The target is a bacterial sulfurtransferase of the TusA family.

Target sequence: MATAKPDWSCTHEFDGGEKECGELLLDLRLYFDPLEAGARVCVIANDPGAWIDLPAWCRVTGHRLLDKVHPFYLIEKKSI

Starting nanobody, numbered sequentially along the chain: EVQLVESGGGLVQAGGSLRLSCVASGIEGYLEFGAWYRQPPGNERDWVATIFVGSTYYADSVKGRFTVSRDNAKNTLYLQMNSLEPEDTATYYCWDLEFDIWGQGTLVTVSS

Predicted complex (target, then binder):
Amino acid sequence: MATAKPDWSCTHEFDGGEKECGELLLDLRLYFDPLEAGARVCVIANDPGAWIDLPAWCRVTGHRLLDKVHPFYLIEKKSI
Amino acid sequence: EVQLVESGGGLVQAGGSLRLSCVASGIEGYLEFGAWYRQPPGNERDWVATIFVGSTYYADSVKGRFTVSRDNAKNTLYLQMNSLEPEDTATYYCWDLEFDIWGQGTLVTVSS
């Protein structure tokens, strides 16, 4: 691959494909619901808007944004 | 208790316009993340539009015709639907990402 995701310890991977944040982040909300606390998800979000919208998504949902290198975002499922 | 109530649906002729409202109650502050979905008769719910704090997004099928907006003072989301087509006939639902709740829906019927 010409570009590889950062060397993160991920328990899950969510590929947003070509979706824009408006649909992607709603799907991601549903994806996170059954995950155990502390699950680390490597999210692939190709929409340039993700740089702004994913941090906001994490604030609203309470999940923790551990690191980001667009289009890759490391998000940890909240413990509560 | 947080509740969402949609209104503004009805019967309209093709080419017409409607504005749907989604009023949130039981929250402190205002809705930061809201979405509109629609469920055509006999089909599953489809995403229509999303509004975040400063961003709006639309499904390809409604781009240029529908506009989502928000009035924080009234805790209300709006969906302005212009140039309606029979294919837009559906029950329209609003959804709140933070509380993961749905309204009961408002029916929009577009006749030709």

Every structure and binding outcome here comes from prediction, and none has been measured.

The first mutant carries p.Phe52Leu and p.Tyr57Phe, both in the binder's CDR2. Phe52 rests against target Leu25 and Asp53, while Tyr57 covers target Cys21 and Gly22 and hydrogen-bonds to Asp53. The pair comes out behind the starting design in the prediction, and the binder can no longer be placed reliably. Losing an aromatic ring at one position or a hydroxyl at the other could be responsible. The starting sequence remains the working design.

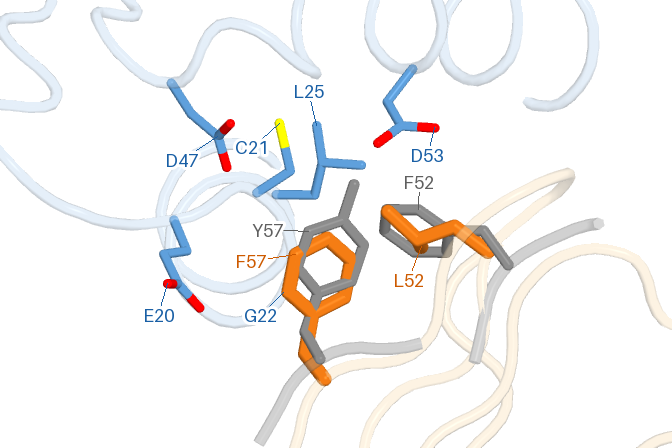
Binder p.Phe52Leu and p.Tyr57Phe near target Cys21, Gly22, Leu25 and Asp53, with old side chains gray, new ones orange and target residues blue. These views use one predicted model apiece and draw its polar contacts as dashes; the text follows the consensus of the predictions, so the two can differ.

In CDR1, p.Glu32His replaces a salt-bridge partner of target Arg59, and p.Ala35Thr enlarges a small residue touching target Leu26. The result is a predicted loss, so neither is kept. The modelled complex is too uncertain to show new contacts. Histidine would give up the negative charge and threonine would bring a polar branch beside a leucine, and either might be costly.

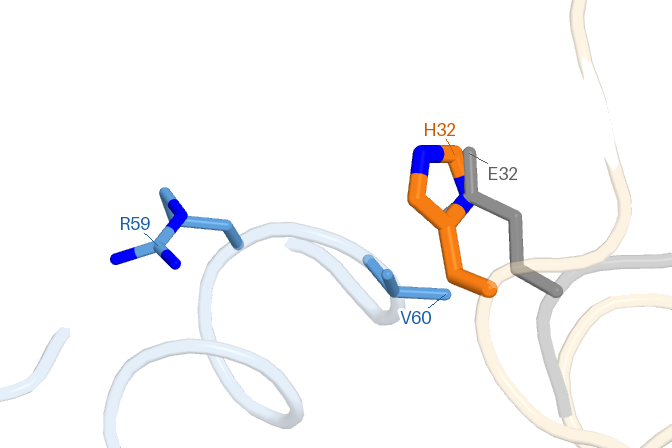
Binder p.Glu32His with target Arg59 and Val60.

Next, p.Phe33Met in CDR1 is paired with p.Thr50Arg in CDR2. Phe33 lies against target Ala56 and Val60, and Thr50 sits on target Gly22, hydrogen-bonding to its backbone. This mutant falls behind in the prediction, with no dependable binding arrangement. Because glycine has no side chain, the binder can approach closely there, which may leave little room for arginine. The missing phenyl ring could also matter.

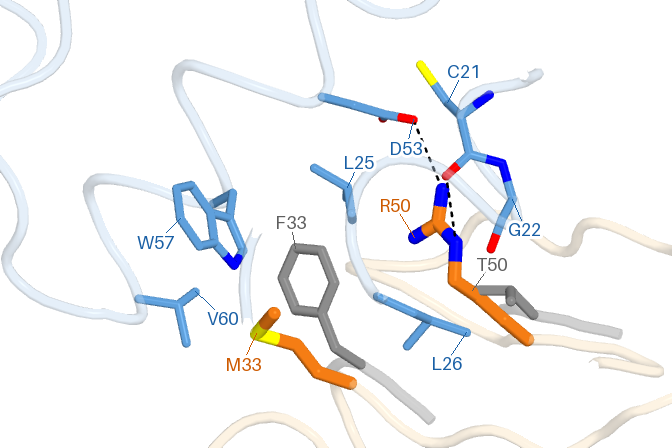
Binder p.Thr50Arg and p.Phe33Met with target Gly22, Leu25, Leu26, Trp57 and Val60.

The single mutation p.Glu98Leu changes a CDR3 residue that leans on target Val60. Predicted binding is about level, and the working design stays. Leu98 keeps the Val60 contact, while binder Phe33 picks up target Trp57 and binder Glu32 loses its salt bridge to target Arg59. Leucine is a natural neighbor for valine, but these changes may offset one another.

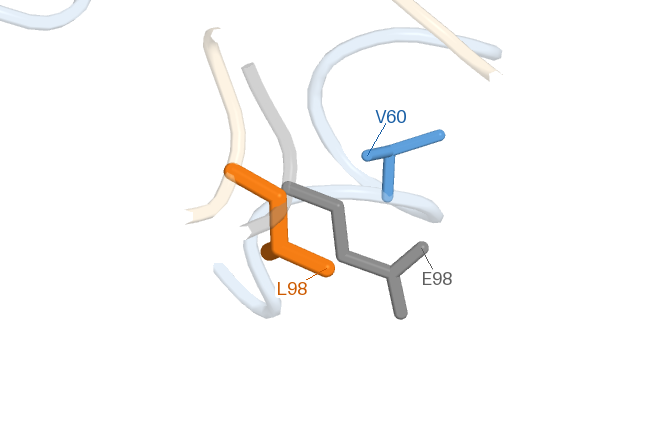
Binder p.Glu98Leu beside target Val60.

With p.Thr50Lys and p.Trp95Pro, the binder changes both its hydrogen-bond partner for target Gly22 and a CDR3 ring lying across target Leu26 and Arg29. A predicted loss follows, and the binder's position becomes uncertain. Lysine may be too long for the space by Gly22, as suspected for arginine. Proline also removes a broad packing surface and could distort the strand entering CDR3.

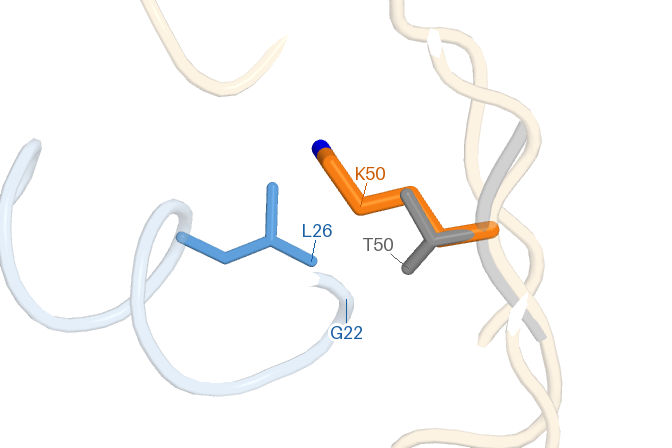
Binder p.Thr50Lys, laid onto the working design's pose, with target Gly22 and Leu26.

Further along CDR3, p.Asp100Trp replaces an aspartate that touches target Arg29 and forms a salt bridge with it, but also lies near the like-charged target Asp33. The prediction shows no real change, and the mutation is set aside. Trp100 settles against target Arg29 and Leu30. New packing and relief from repulsion plausibly just pay for the lost salt bridge.

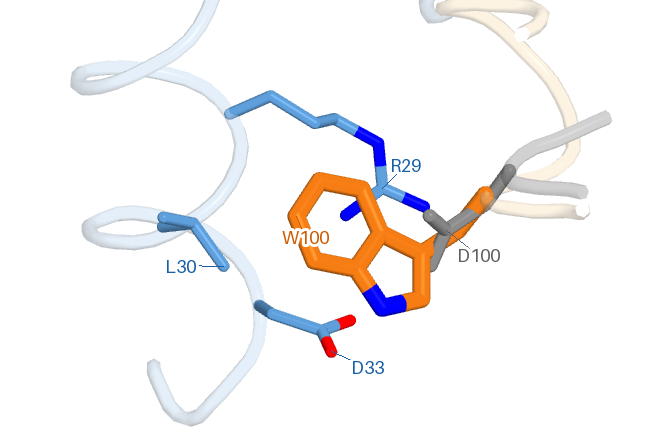
Binder p.Asp100Trp with target Arg29, Leu30 and Asp33.

The mutation p.Leu97Ala shortens a CDR3 residue that presses on target Arg29 and hydrogen-bonds to it through the binder backbone. It comes out ahead in the prediction and enters the working design. Ala97 keeps the hydrogen bond, and the backbone of binder Glu98 now bonds to Arg29 too. Binder Trp47 reaches target Leu26 and binder Trp95 reaches target Leu30, although the salt bridges from binder Glu32 and Asp100 disappear. Trimming a side chain may have allowed its neighbors to fit more closely.

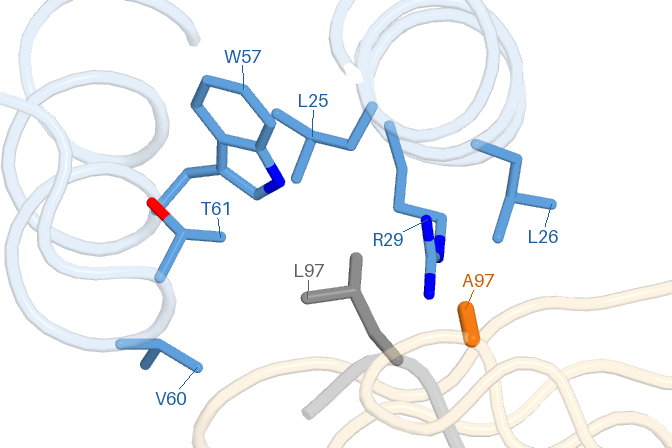
Binder p.Leu97Ala with target Leu25, Leu26, Arg29, Trp57, Val60 and Thr61.

On this background, p.Ala97Ile restores bulk at the residue bonded to target Arg29, and p.Phe52Gln replaces a ring that now touches target Leu25, Asp53, Ala56, Trp57 and Val60. The predicted loss is large, and no trustworthy complex emerges. Polar glutamine is probably a poor match for that mostly nonpolar patch, and isoleucine may undo the closer fit allowed by alanine.

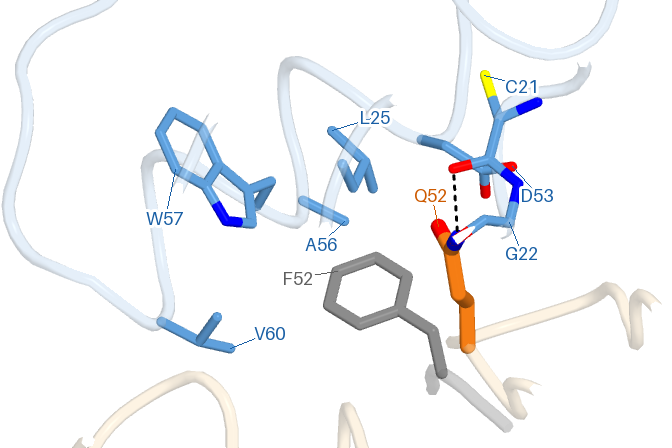
Binder p.Phe52Gln among target Leu25, Asp53, Ala56, Trp57 and Val60.

The mutation p.Thr50Val puts a methyl in place of the hydroxyl that bonds to the backbone of target Gly22. It comes out neither ahead nor behind in the prediction, so threonine stays. Val50 touches target Gly22 and Leu26. Elsewhere, binder Ala35 leaves Leu26, binder Trp47 leaves Gly22, and binder Glu98 loses its bond to target Arg29. The hydrogen bond at position 50 appears dispensable when a side chain of similar shape fills the space.

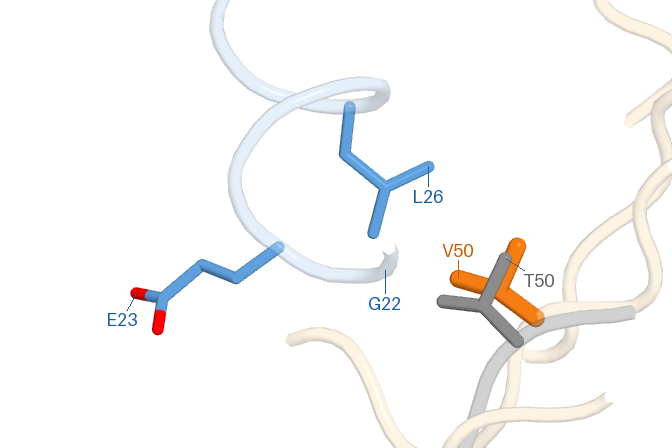
Binder p.Thr50Val with target Gly22, Glu23 and Leu26.

One mutant combines p.Phe52Arg, p.Tyr57Lys and p.Tyr58Phe in CDR2 with p.Glu98Tyr in CDR3. Phe52 fills the patch around target Leu25 and Trp57, Tyr57 spans target Cys21, Gly22 and Asp53, Tyr58 grazes target Glu20, and the Glu98 backbone bonds to target Arg29. It comes out far behind in the prediction, without a settled orientation. Although the target has acidic residues nearby, flexible positive side chains probably cannot replace the packing of aromatic rings. No single mutation can be blamed.

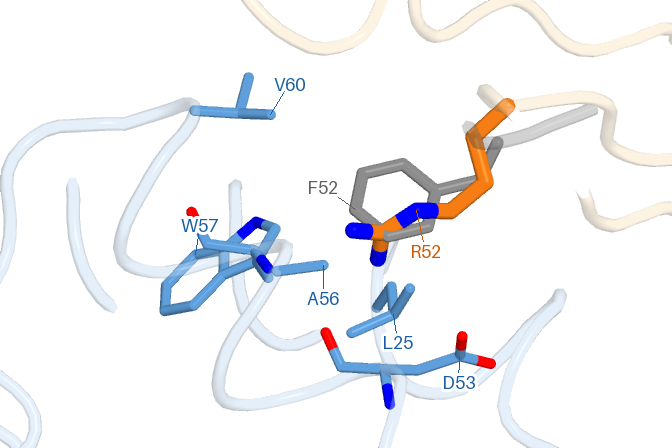
Binder p.Phe52Arg, laid onto the working design's pose, with target Leu25, Asp53, Ala56, Trp57 and Val60.

Another combination is p.Ala35Asn, p.Tyr57Met, p.Trp95Gly and p.Glu98Asp. Ala35 and Trp95 both meet target Leu26, and Trp95 extends to target Arg29 and Leu30. Tyr57 and Glu98 hold the contacts just described. Here too there is a large predicted loss, and the new contacts cannot be read with confidence. Removing large rings and placing an amide beside Leu26 would plausibly dismantle much of the hydrophobic interface.

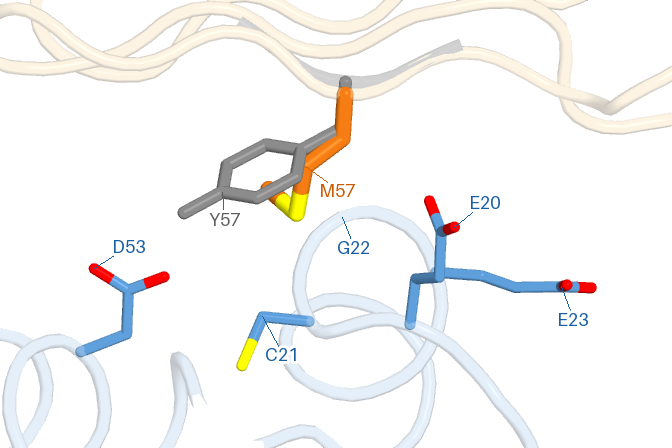
Binder p.Tyr57Met, laid onto the working design's pose, with target Cys21, Gly22 and Asp53.

On its own, p.Tyr57Glu replaces the ring that covers target Cys21 and Gly22 and hydrogen-bonds to target Asp53. This gives a predicted loss and leaves the binding geometry unresolved. Glutamate offers no flat packing face and would bring negative charge toward target Asp53 and Glu20. Either could explain why tyrosine is preferred.

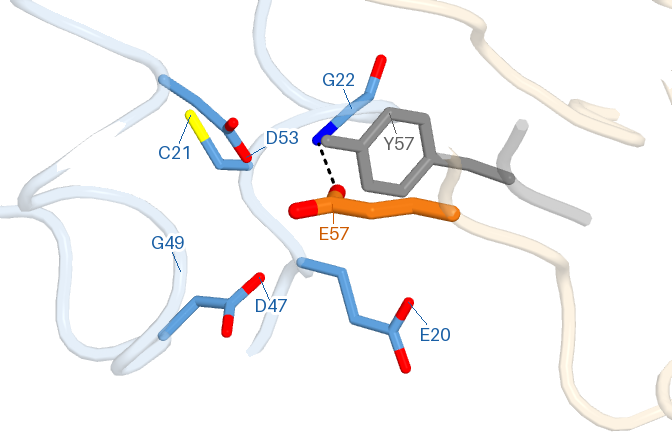
Binder p.Tyr57Glu with target Glu20, Cys21, Gly22 and Asp53.

Nearby in CDR2, p.Ser55Arg lengthens a residue that has no consistent contact with the target. The mutant comes out far ahead in the prediction and becomes the working design. Arg55 forms a salt bridge with target Asp53. Its reach and charge probably add an attraction that serine could not supply, while leaving binder Phe52 and Tyr57 in place.

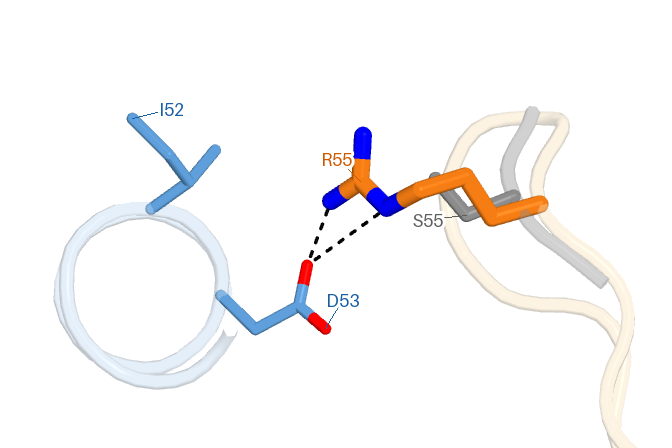
Binder p.Ser55Arg with target Ile52 and Asp53.

Back in CDR1, p.Phe33Tyr adds a hydroxyl to a ring now nestled among target Leu25, Leu26 and Trp57. The outcome is a large predicted loss, so phenylalanine is retained. Tyr33 still touches Leu26 and Trp57, but trades packing on Leu25 for a hydrogen bond to its backbone, and binder Tyr57 loses contact with target Cys21. Burying the hydroxyl and making room for it may cost more than the new bond returns.

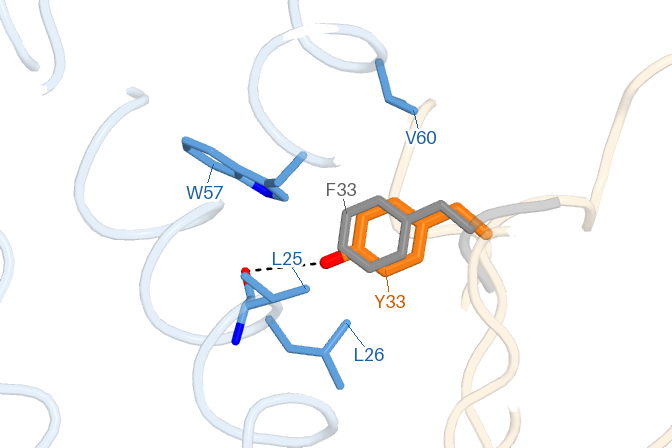
Binder p.Phe33Tyr among target Leu25, Leu26, Trp57 and Val60.

The next mutant spans the CDRs with p.Gly29Glu, p.Val53Leu, p.Glu98Leu and p.Asp100Asn. Binder Gly29 and Val53 have no lasting target contact, Glu98 currently rests on target Val60, and Asp100 lies near the negative charge of target Asp33. Together they bring a predicted gain, and all are carried forward. Leu53 reaches Val60, Leu98 touches target Thr61 and bonds through its backbone to target Arg29, and Asn100 hydrogen-bonds to Asp33. Binder Glu29 finds no steady partner. Extra nonpolar contact and a repulsion turned into a hydrogen bond are both plausible contributors, though p.Glu98Leu alone was level on an earlier background.

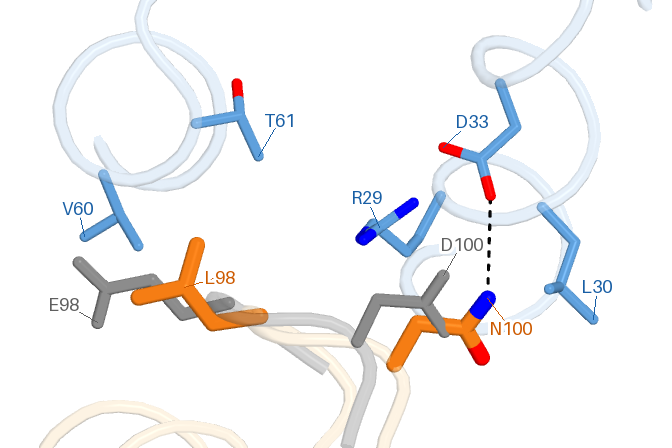
Binder p.Glu98Leu and p.Asp100Asn with target Arg29, Leu30, Asp33, Val60 and Thr61.

Then come p.Gly34Met, at a CDR1 position without a regular target contact, and p.Phe99Arg, at a CDR3 position that only brushes target Arg29. The pair comes out ahead in the prediction and joins the working design. Neither new residue engages the target more than its predecessor, so their own contacts do not explain the result. Binder Phe33 and Asn100 now lie against Arg29, which suggests an indirect effect on loop shape.

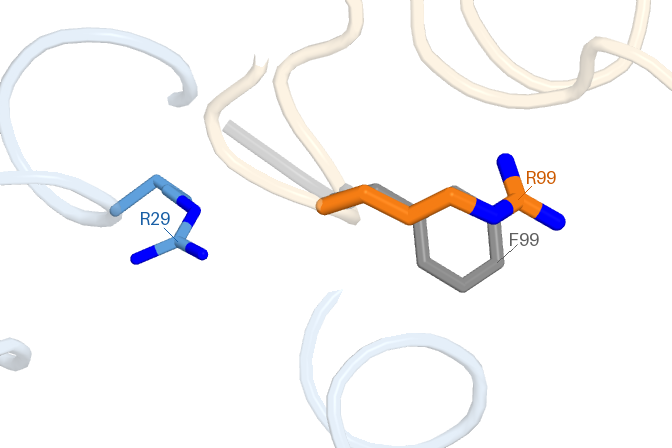
Binder p.Phe99Arg near target Arg29.

In CDR2, p.Phe52Tyr and p.Arg55Ser alter the ring in the nonpolar patch and the salt-bridge partner of target Asp53. They come with p.Leu98Ile, at a residue contacting target Arg29 and Val60, and p.Arg99Pro, at one that skims Arg29. The prediction puts this mutant far behind, and it is dropped. Tyr52 hydrogen-bonds to the target backbone at Asp53 and Trp57 but no longer packs against Ala56, Trp57 or Val60. Ser55 loses the salt bridge, Ile98 and Pro99 keep their predecessors' contacts, and binder Phe33 and Asn100 leave Arg29. Given the earlier result at position 55, the missing salt bridge probably contributes, perhaps alongside the reduced packing.

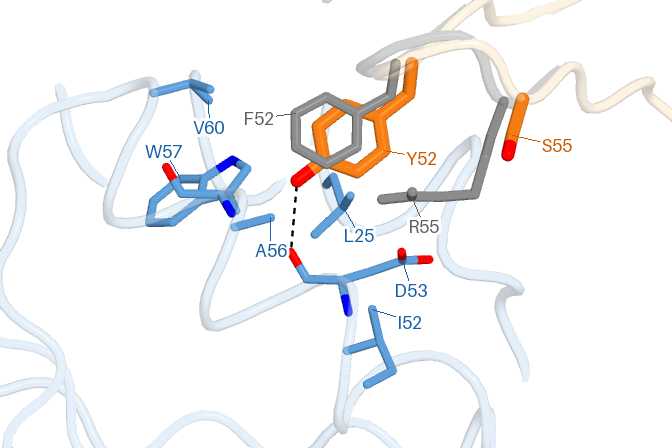
Binder p.Phe52Tyr and p.Arg55Ser with target Leu25, Asp53, Ala56, Trp57 and Val60.

A further mutant carries p.Ala35Leu, p.Thr50Ala, p.Tyr57Phe and p.Arg99Lys. Ala35 and Thr50 touch target Leu26, Thr50 and Tyr57 hydrogen-bond to target Gly22 and Asp53 respectively, and Arg99 makes glancing contact with target Arg29. A large predicted loss leaves the working design unchanged. With no reliable complex to inspect, the cause is tentative: leucine may crowd Leu26, alanine may leave a gap, and phenylalanine cannot make tyrosine's hydrogen bond.

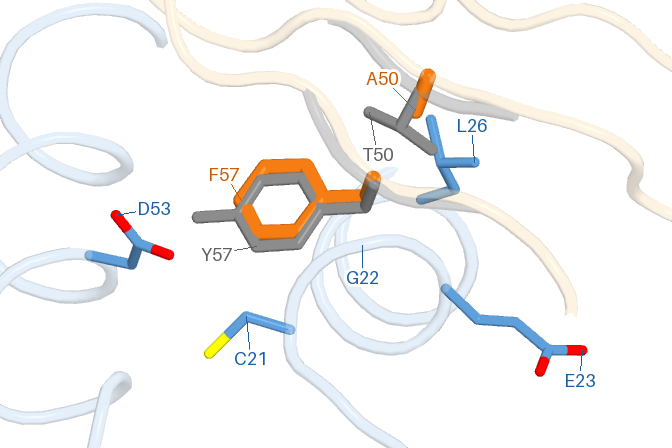
Binder p.Tyr57Phe and p.Thr50Ala, laid onto the working design's pose, with target Cys21, Gly22, Leu26 and Asp53.

The best design overall carries p.Gly29Glu, p.Gly34Met, p.Val53Leu, p.Ser55Arg, p.Leu97Ala, p.Glu98Leu, p.Phe99Arg and p.Asp100Asn. It comes out far ahead of the start in the prediction, with a confidently modelled interface.

Final sequence: EVQLVESGGGLVQAGGSLRLSCVASGIEEYLEFMAWYRQPPGNERDWVATIFLGRTYYADSVKGRFTVSRDNAKNTLYLQMNSLEPEDTATYYCWDALRNIWGQGTLVTVSS

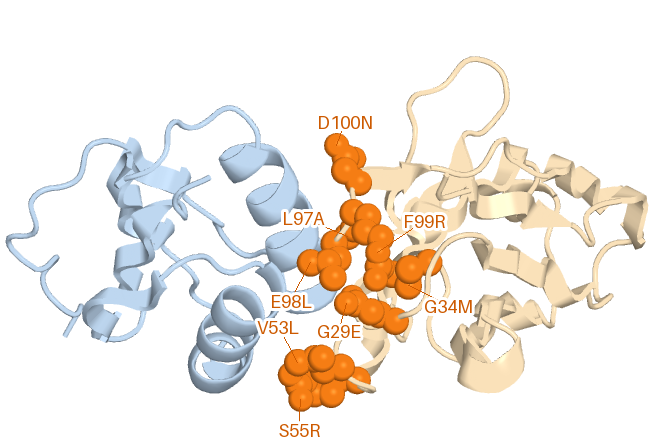
The whole final complex, with the target pale blue, the binder pale orange and side chains that differ from the start as orange spheres.

Against this target, the predictions favor a largely aromatic surface laid over its helices. Binder Phe33 and Phe52 cover the patch around target Leu25 and Trp57. Binder Ala35, Trp95 and the framework residues Tyr37 and Trp47 gather around target Leu26, and binder Leu53 and Leu98 extend the nonpolar contact to target Val60. Beside target Gyle22's close approach, they favor a compact threonine or valine at binder position 50 and tyrosine at 57.

Around this core, the predictions favor matched polar partners. The clearest is arginine at binder position 55 for target Asp53, while framework Lys63 pairs with target Glu20 and neutral Asn100 with target Asp33. Target Arg29 is held by the binder backbone at positions 97 and 98, with small alanine preferred to leucine at 97.

The predictions argue against a hydroxyl on binder Phe33 and against glutamate at binder position 57. Less certainly, since these mutations came in groups, they also disfavor replacing binder Phe52 or Trp95, enlarging Ala35, or putting a long positive side chain at position 50.